The target is the TGS domain of GTP-binding protein 1 from Schizosaccharomyces pombe.

Target sequence: NLYRIYTKRKGEMPDFSEALIVRKGSTIEQVCNRIHRTLAEQLKYALVWGTSAKHSPQVVGLNHRVEEGDVVTIVT

Starting nanobody, numbered sequentially along its chain: EVKLVESGGGLVQPGGSLRLSCAASGRLSSLYGMGWYRQTPGKQRDLVAGILSDGDTFYGDSVKGRFTISRDNTKNTVYLQMNSLKPEDTAVYYCAAYIWNGDINDVDTYWGQGTQVTVSS

Backbone model:
Amino acid sequence: NLYRIYTKRKGEMPDFSEALIVRKGSTIEQVCNRIHRTLAEQLKYALVWGTSAKHSPQVVGLNHRVEEGDVVTIVT
Amino acid sequence: EVKLVESGGGLVQPGGSLRLSCAASGRLSSLYGMGWYRQTPGKQRDLVAGILSDGDTFYGDSVKGRFTISRDNTKNTVYLQMNSLKPEDTAVYYCAAYIWNGDINDVDTYWGQGTQVTVSS
């Protein structure tokens, strides 16, 4: 079970041409580690749009679990 | 427990302005930021603006350039200045407070009661 997660920079449109592939149940911490090994340690907050979000976007931390098709902004 | 009290909503004509206020009280030691969301019937709450304790701000795309979030020196009251209002801005506006649990591990969102903003002729 693998999910496709998309990233966007703050204030920009998502890049749907490049999905980040993660395992089902992955957290924001694990998403950060897939991007860069020090990113989780530097996390200020994340914004999530999509199925995992209860409001659009949701401000989340490292333990938030992503879902298929979510768009994520990592802010450091 | 965090309590949020909103004020400033009402009826305004297109092109007009309103200023919303939200005062936070209670257990604020883990308060990391505040913001505003809005909701129309049958839809999810959508970001309008947020401001973090360090002053970092973020806005929803539909309001950028027209709305400004600010915080007073007390750090426990935020304002939303809404200019150039349009009928599509009509919604219930909710104050939100972001509470960190375990540093950045978990974020809880607390909500105010909501205040109606209606933009109509």

All structures and outcomes here come from computation, and none has been measured in the laboratory.

## Mutant 1

Is the variant with L52Q, D56M and Y98W a stronger binder than the starting design?

Prediction: No, weaker. Binder D56 forms salt bridges with target K10 and K44 and a hydrogen bond with target Y45, all of which methionine gives up. Q52 adds a hydrogen bond to that tyrosine, and W98 keeps the contact with target V59. Removing a negative charge beside two lysines is a plausible cause, though the changes are not separated.

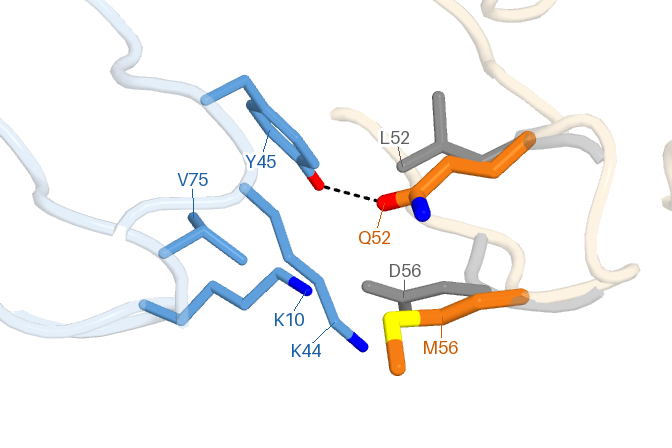
D56M and L52Q near target K10, K44 and Y45, with old side chains in gray, new ones in orange and target residues in blue. In every panel, a dashed line is a polar contact in that particular model; the text counts only contacts that most of the models share.

## Mutant 2

Would the variant with Y32L and F58L bind more weakly than the starting design, or more strongly?

Prediction: More strongly, most likely. Binder F58 rests on target Y45 and V59, whereas L58 settles against target K10 and L47. Position 32 only grazes the target with either side chain. Elsewhere, hydrogen bonds form to target H55 and G61, while binder D56 loses its salt bridge to target K44. Leucine may fit better at 58, but the gain belongs to the pair. This becomes the working design.

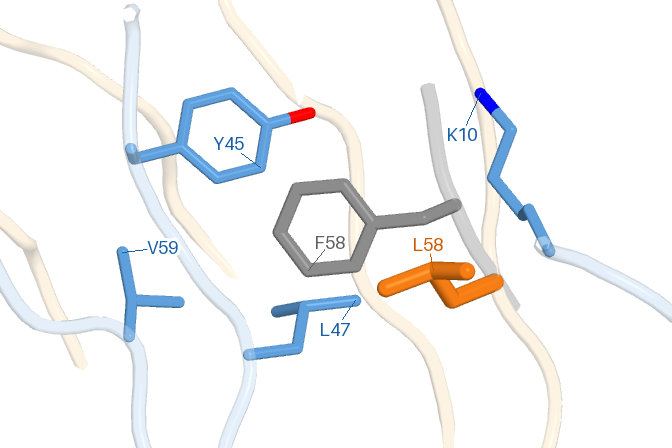
F58L with target K10, Y45, L47 and V59.

## Mutant 3

Is the variant with L32M, I104H and N105L a stronger binder than the working design?

Prediction: Yes, stronger. Binder M32 lies against target Y45 and V59, a nonpolar surface that leucine hardly reaches. Where I104 makes a backbone hydrogen bond to target N63, H104 bonds to the backbone of target L43 and L62 and leans on K44. L105 keeps its backbone bonds and adds packing against target L62 and N63. Any of these could contribute, and all three changes are carried forward.

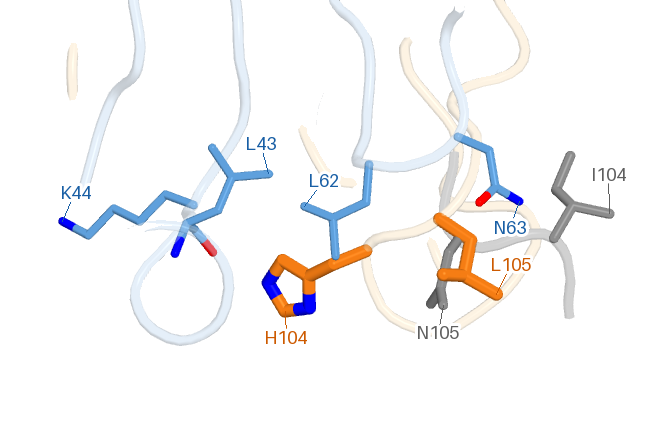
N105L and I104H beside target L43, K44, L62 and N63.

## Mutant 4

Do D54E, W100Y and T109L together reduce the binder's affinity?

Prediction: Yes, they reduce it. Binder E54 preserves the salt bridge to target K44, and L109 still meets target H55. Position 100 shifts more, trading tryptophan's packing against target Y45 and G61 for a hydrogen bond to the K44 backbone. Binder D56 also loses its salt bridge to target K10. Either loss might matter, and the changes are dropped.

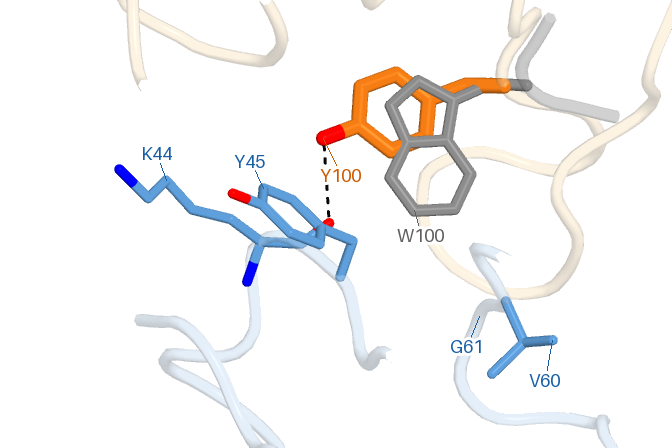
W100Y among target K44, Y45, V60 and G61.

## Mutant 5

True or false: combining L52F, H104I and L105N strengthens binding.

Prediction: False; binding is essentially unchanged. Binder F52 reaches target V59 as well as Y45, I104 gives up histidine's contacts for a backbone bond to target N63, and N105 keeps leucine's contacts. Restoring the original residues at 104 and 105 without harm hints that M32 mattered in mutant 3, although F52 could be masking a loss. The working design stays as it is.

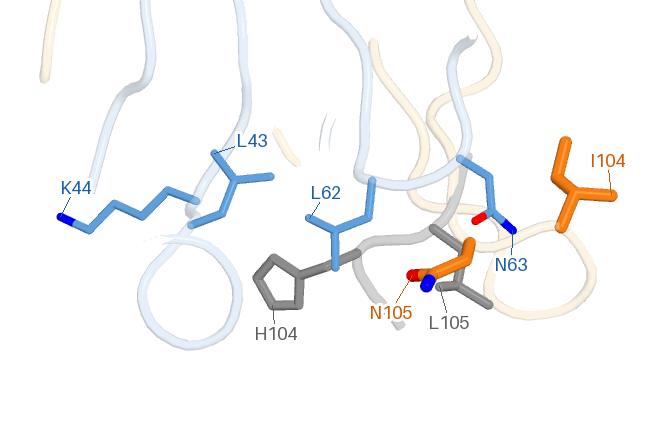
L105N and H104I beside target L43, K44, L62 and N63.

## Mutant 6

Are T57D and L58M together neutral as far as binding goes?

Prediction: Yes, neutral. Binder D57 loses threonine's backbone hydrogen bond to target K10. M58 also lets go of that lysine but stays against target L47. Keeping a nonpolar contact there may be enough, and neither change is adopted.

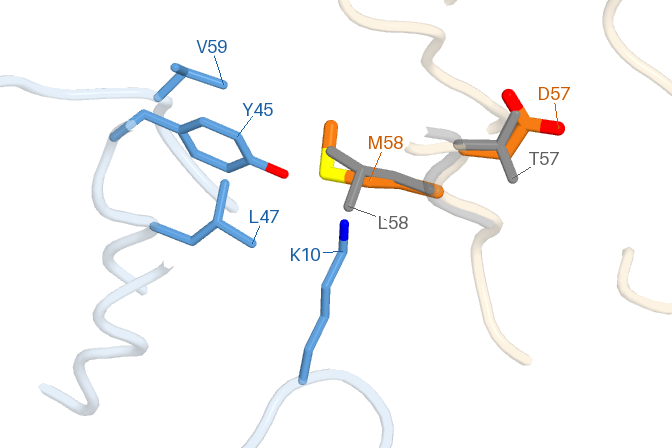
L58M and T57D near target K10, Y45, L47 and V59.

## Mutant 7

Is the L105Y variant a stronger binder than the working design?

Prediction: No, equivalent. Tyrosine repeats leucine's packing and backbone hydrogen bonds with target L62 and N63. Bonds between backbones need no particular side chain, which may be why the ring adds nothing. L105 stays.

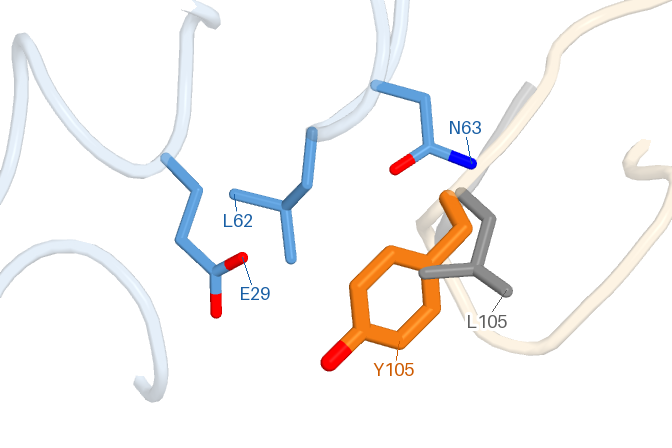
L105Y with target E29, L62 and N63.

## Mutant 8

Would the V107S variant bind more weakly than the working design, or more strongly?

Prediction: Slightly more weakly, most likely. Binder V107 nestles against target V59 and V60, and serine replaces that packing with a hydrogen bond to the V59 backbone. A hydroxyl must shed water to make such a bond, so it probably does not quite repay the lost nonpolar contact. Valine is retained.

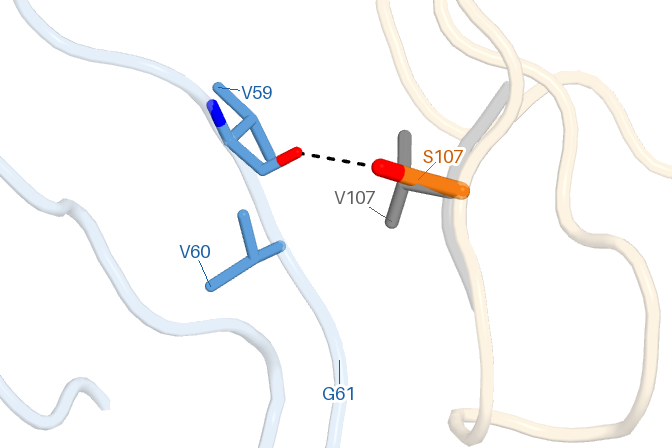
V107S next to target V59, V60 and G61.

## Mutant 9

Is the variant with L58D and W100H a stronger binder?

Prediction: No, it is a far weaker binder. Binder D58 abandons leucine's packing against target K10 and L47 and makes no salt bridge with the lysine. H100 exchanges contact with target Y45 and G61 for a bond to the K44 backbone, and binder D54 loses its salt bridge. A charge at a nonpolar site, close to the binder's acidic D54 and D56, may be costly, but H100 could share the blame. Both changes are discarded.

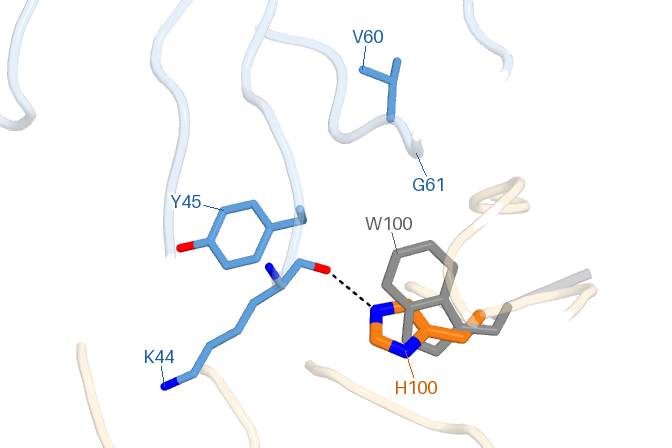
W100H among target K44, Y45, V60 and G61.

## Mutant 10

Do L52F and H104I reduce the binder's affinity?

Prediction: No, they leave it about as it is. Binder F52 again adds contact with target V59. I104 loses histidine's hold on target L43 and K44, but keeps the backbone bond to L62 and now rests against that residue. The changes may each be neutral or may cancel out, and neither is kept.

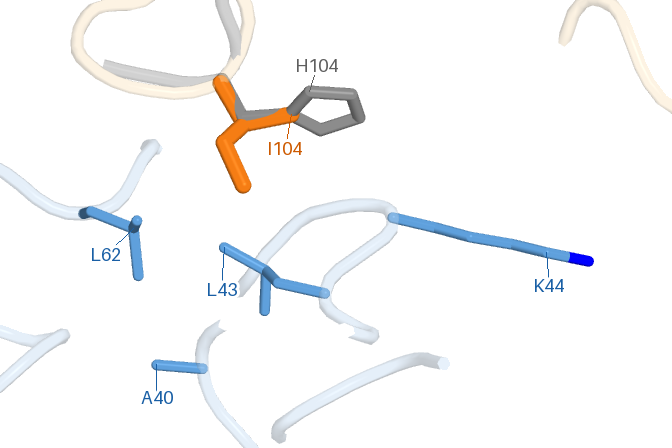
H104I near target A40, L43, K44 and L62.

## Mutant 11

True or false: Y98W alone strengthens binding to the target.

Prediction: True, binding improves slightly. Both rings lie against target V59, and binder D56 loses its hydrogen bond to target Y45, so the contacts do not explain the gain. W98 joins the working design. It was also part of mutant 1, a reminder that a losing combination can contain a change that is useful in another setting.

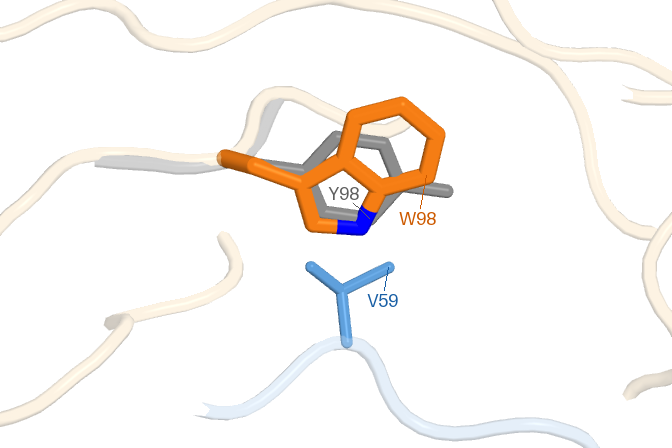
Y98W beside target V59.

## Mutant 12

Is W100L a neutral change as far as binding goes?

Prediction: Yes, neutral. Binder W100 spans target K44, Y45 and G61, while leucine only brushes K44. That packing appears dispensable here, so its loss alone is a poor explanation for mutants 4 and 9. Their more polar residues at 100, or their other changes, are likelier causes. W100 remains.

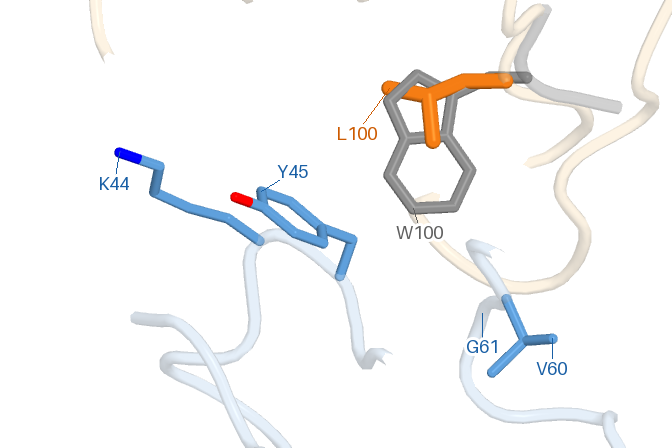
W100L among target K44, Y45, V60 and G61.

## Mutant 13

Is the L105N variant a stronger binder than the working design?

Prediction: No, equivalent. Asparagine loses the packing against target L62 but still touches N63 and keeps the backbone bonds to both. This again suggests that the main chain does the work at binder position 105. The working design keeps leucine.

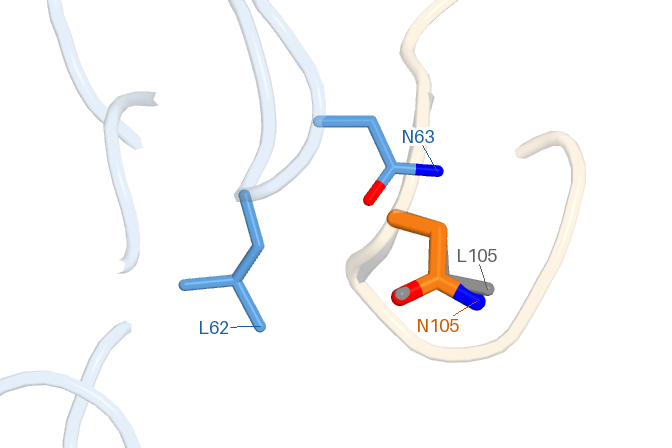
L105N with target L62 and N63.

## Mutant 14

Would the variant with M32K and H104E bind more weakly than the working design, or more strongly?

Prediction: More weakly, most likely. Binder M32 covers target Y45 and V59, whereas K32 finds no lasting contact. E104 loses histidine's hydrogen bonds to target L43 and L62 and forms no salt bridge with K44. Both charged side chains may prefer water to these surfaces, though their effects cannot be told apart. Neither is carried forward.

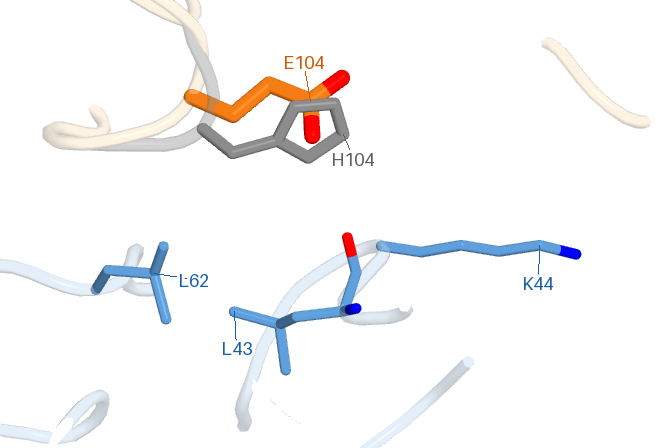
H104E near target L43, K44 and L62.

## Mutant 15

Is the W98V variant a stronger binder?

Prediction: No, it binds about as well. Valine touches target V59 as tryptophan does, while binder Y37 gains packing against target P57 and binder D56 regains its bond to target Y45. Bulk alone therefore seems not to explain the small gain in mutant 11. W98 stays.

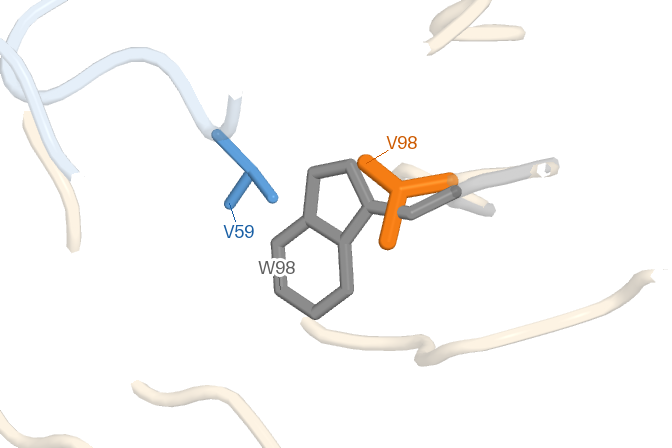
W98V beside target V59.

## Mutant 16

Is L105G neutral for binding?

Prediction: Yes, neutral. Glycine removes the side chain and its packing against target L62 and N63, yet the backbone hydrogen bonds to both survive as nearby contacts rearrange. Binder position 105 seems to need no side chain at all. The change is not adopted.

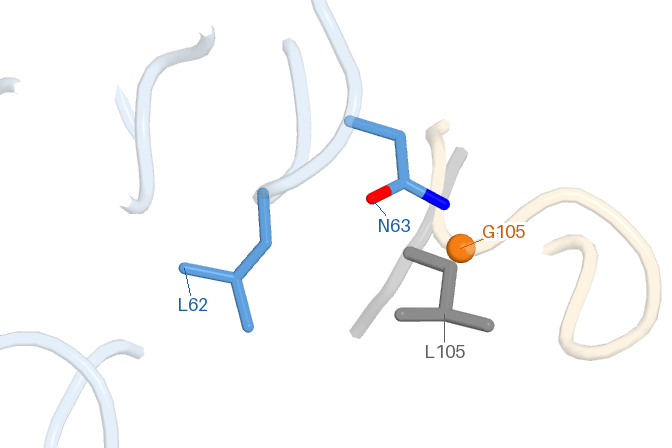
L105G with target L62 and N63.

## What this target wants from a binder

The best design is mutant 11, which is predicted to bind far better than the start. It differs from the starting nanobody by Y32M, F58L, Y98W, I104H and N105L.

Final sequence: EVKLVESGGGLVQPGGSLRLSCAASGRLSSLMGMGWYRQTPGKQRDLVAGILSDGDTLYGDSVKGRFTISRDNTKNTVYLQMNSLKPEDTAVYYCAAWIWNGDHLDVDTYWGQGTQVTVSS

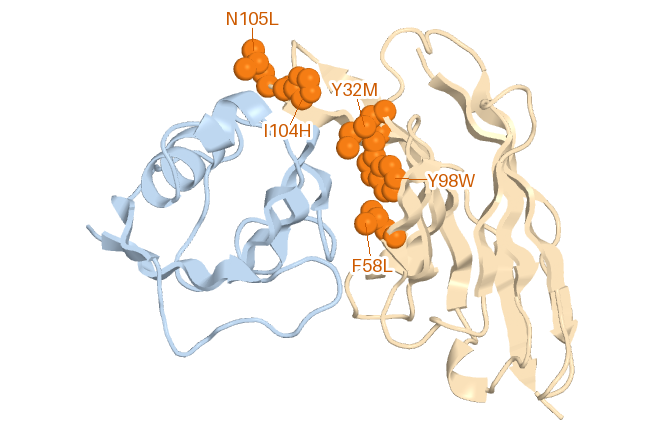
The final complex, with the target in pale blue, the binder in pale orange and side chains that differ from the start as orange spheres.

The predictions favor nonpolar cover over target Y45, L47, V59 and V60. On the binder, that means methionine at 32, leucine or phenylalanine at 52, leucine or methionine at 58, tryptophan or valine at 98, and valine at 107. Of these positions, only 98 and 107 were tested alone.

They also favor keeping acidic residues at binder 54 and 56, facing target K44 and K10, and backbone pairing between binder 104 and 105 and target L62 and N63. Histidine or isoleucine serves at 104, and tryptophan or leucine at 100, while 105 accepts everything tried. Binder framework residues Y37, Q44, R45, L47 and W111 meet the target loop from A53 to P57, but were never varied.

The predictions count mildly against serine at binder 107. They count more heavily against combinations that remove the charge at 56, introduce charges at 32, 58 or 104, or place tyrosine or histidine at 100.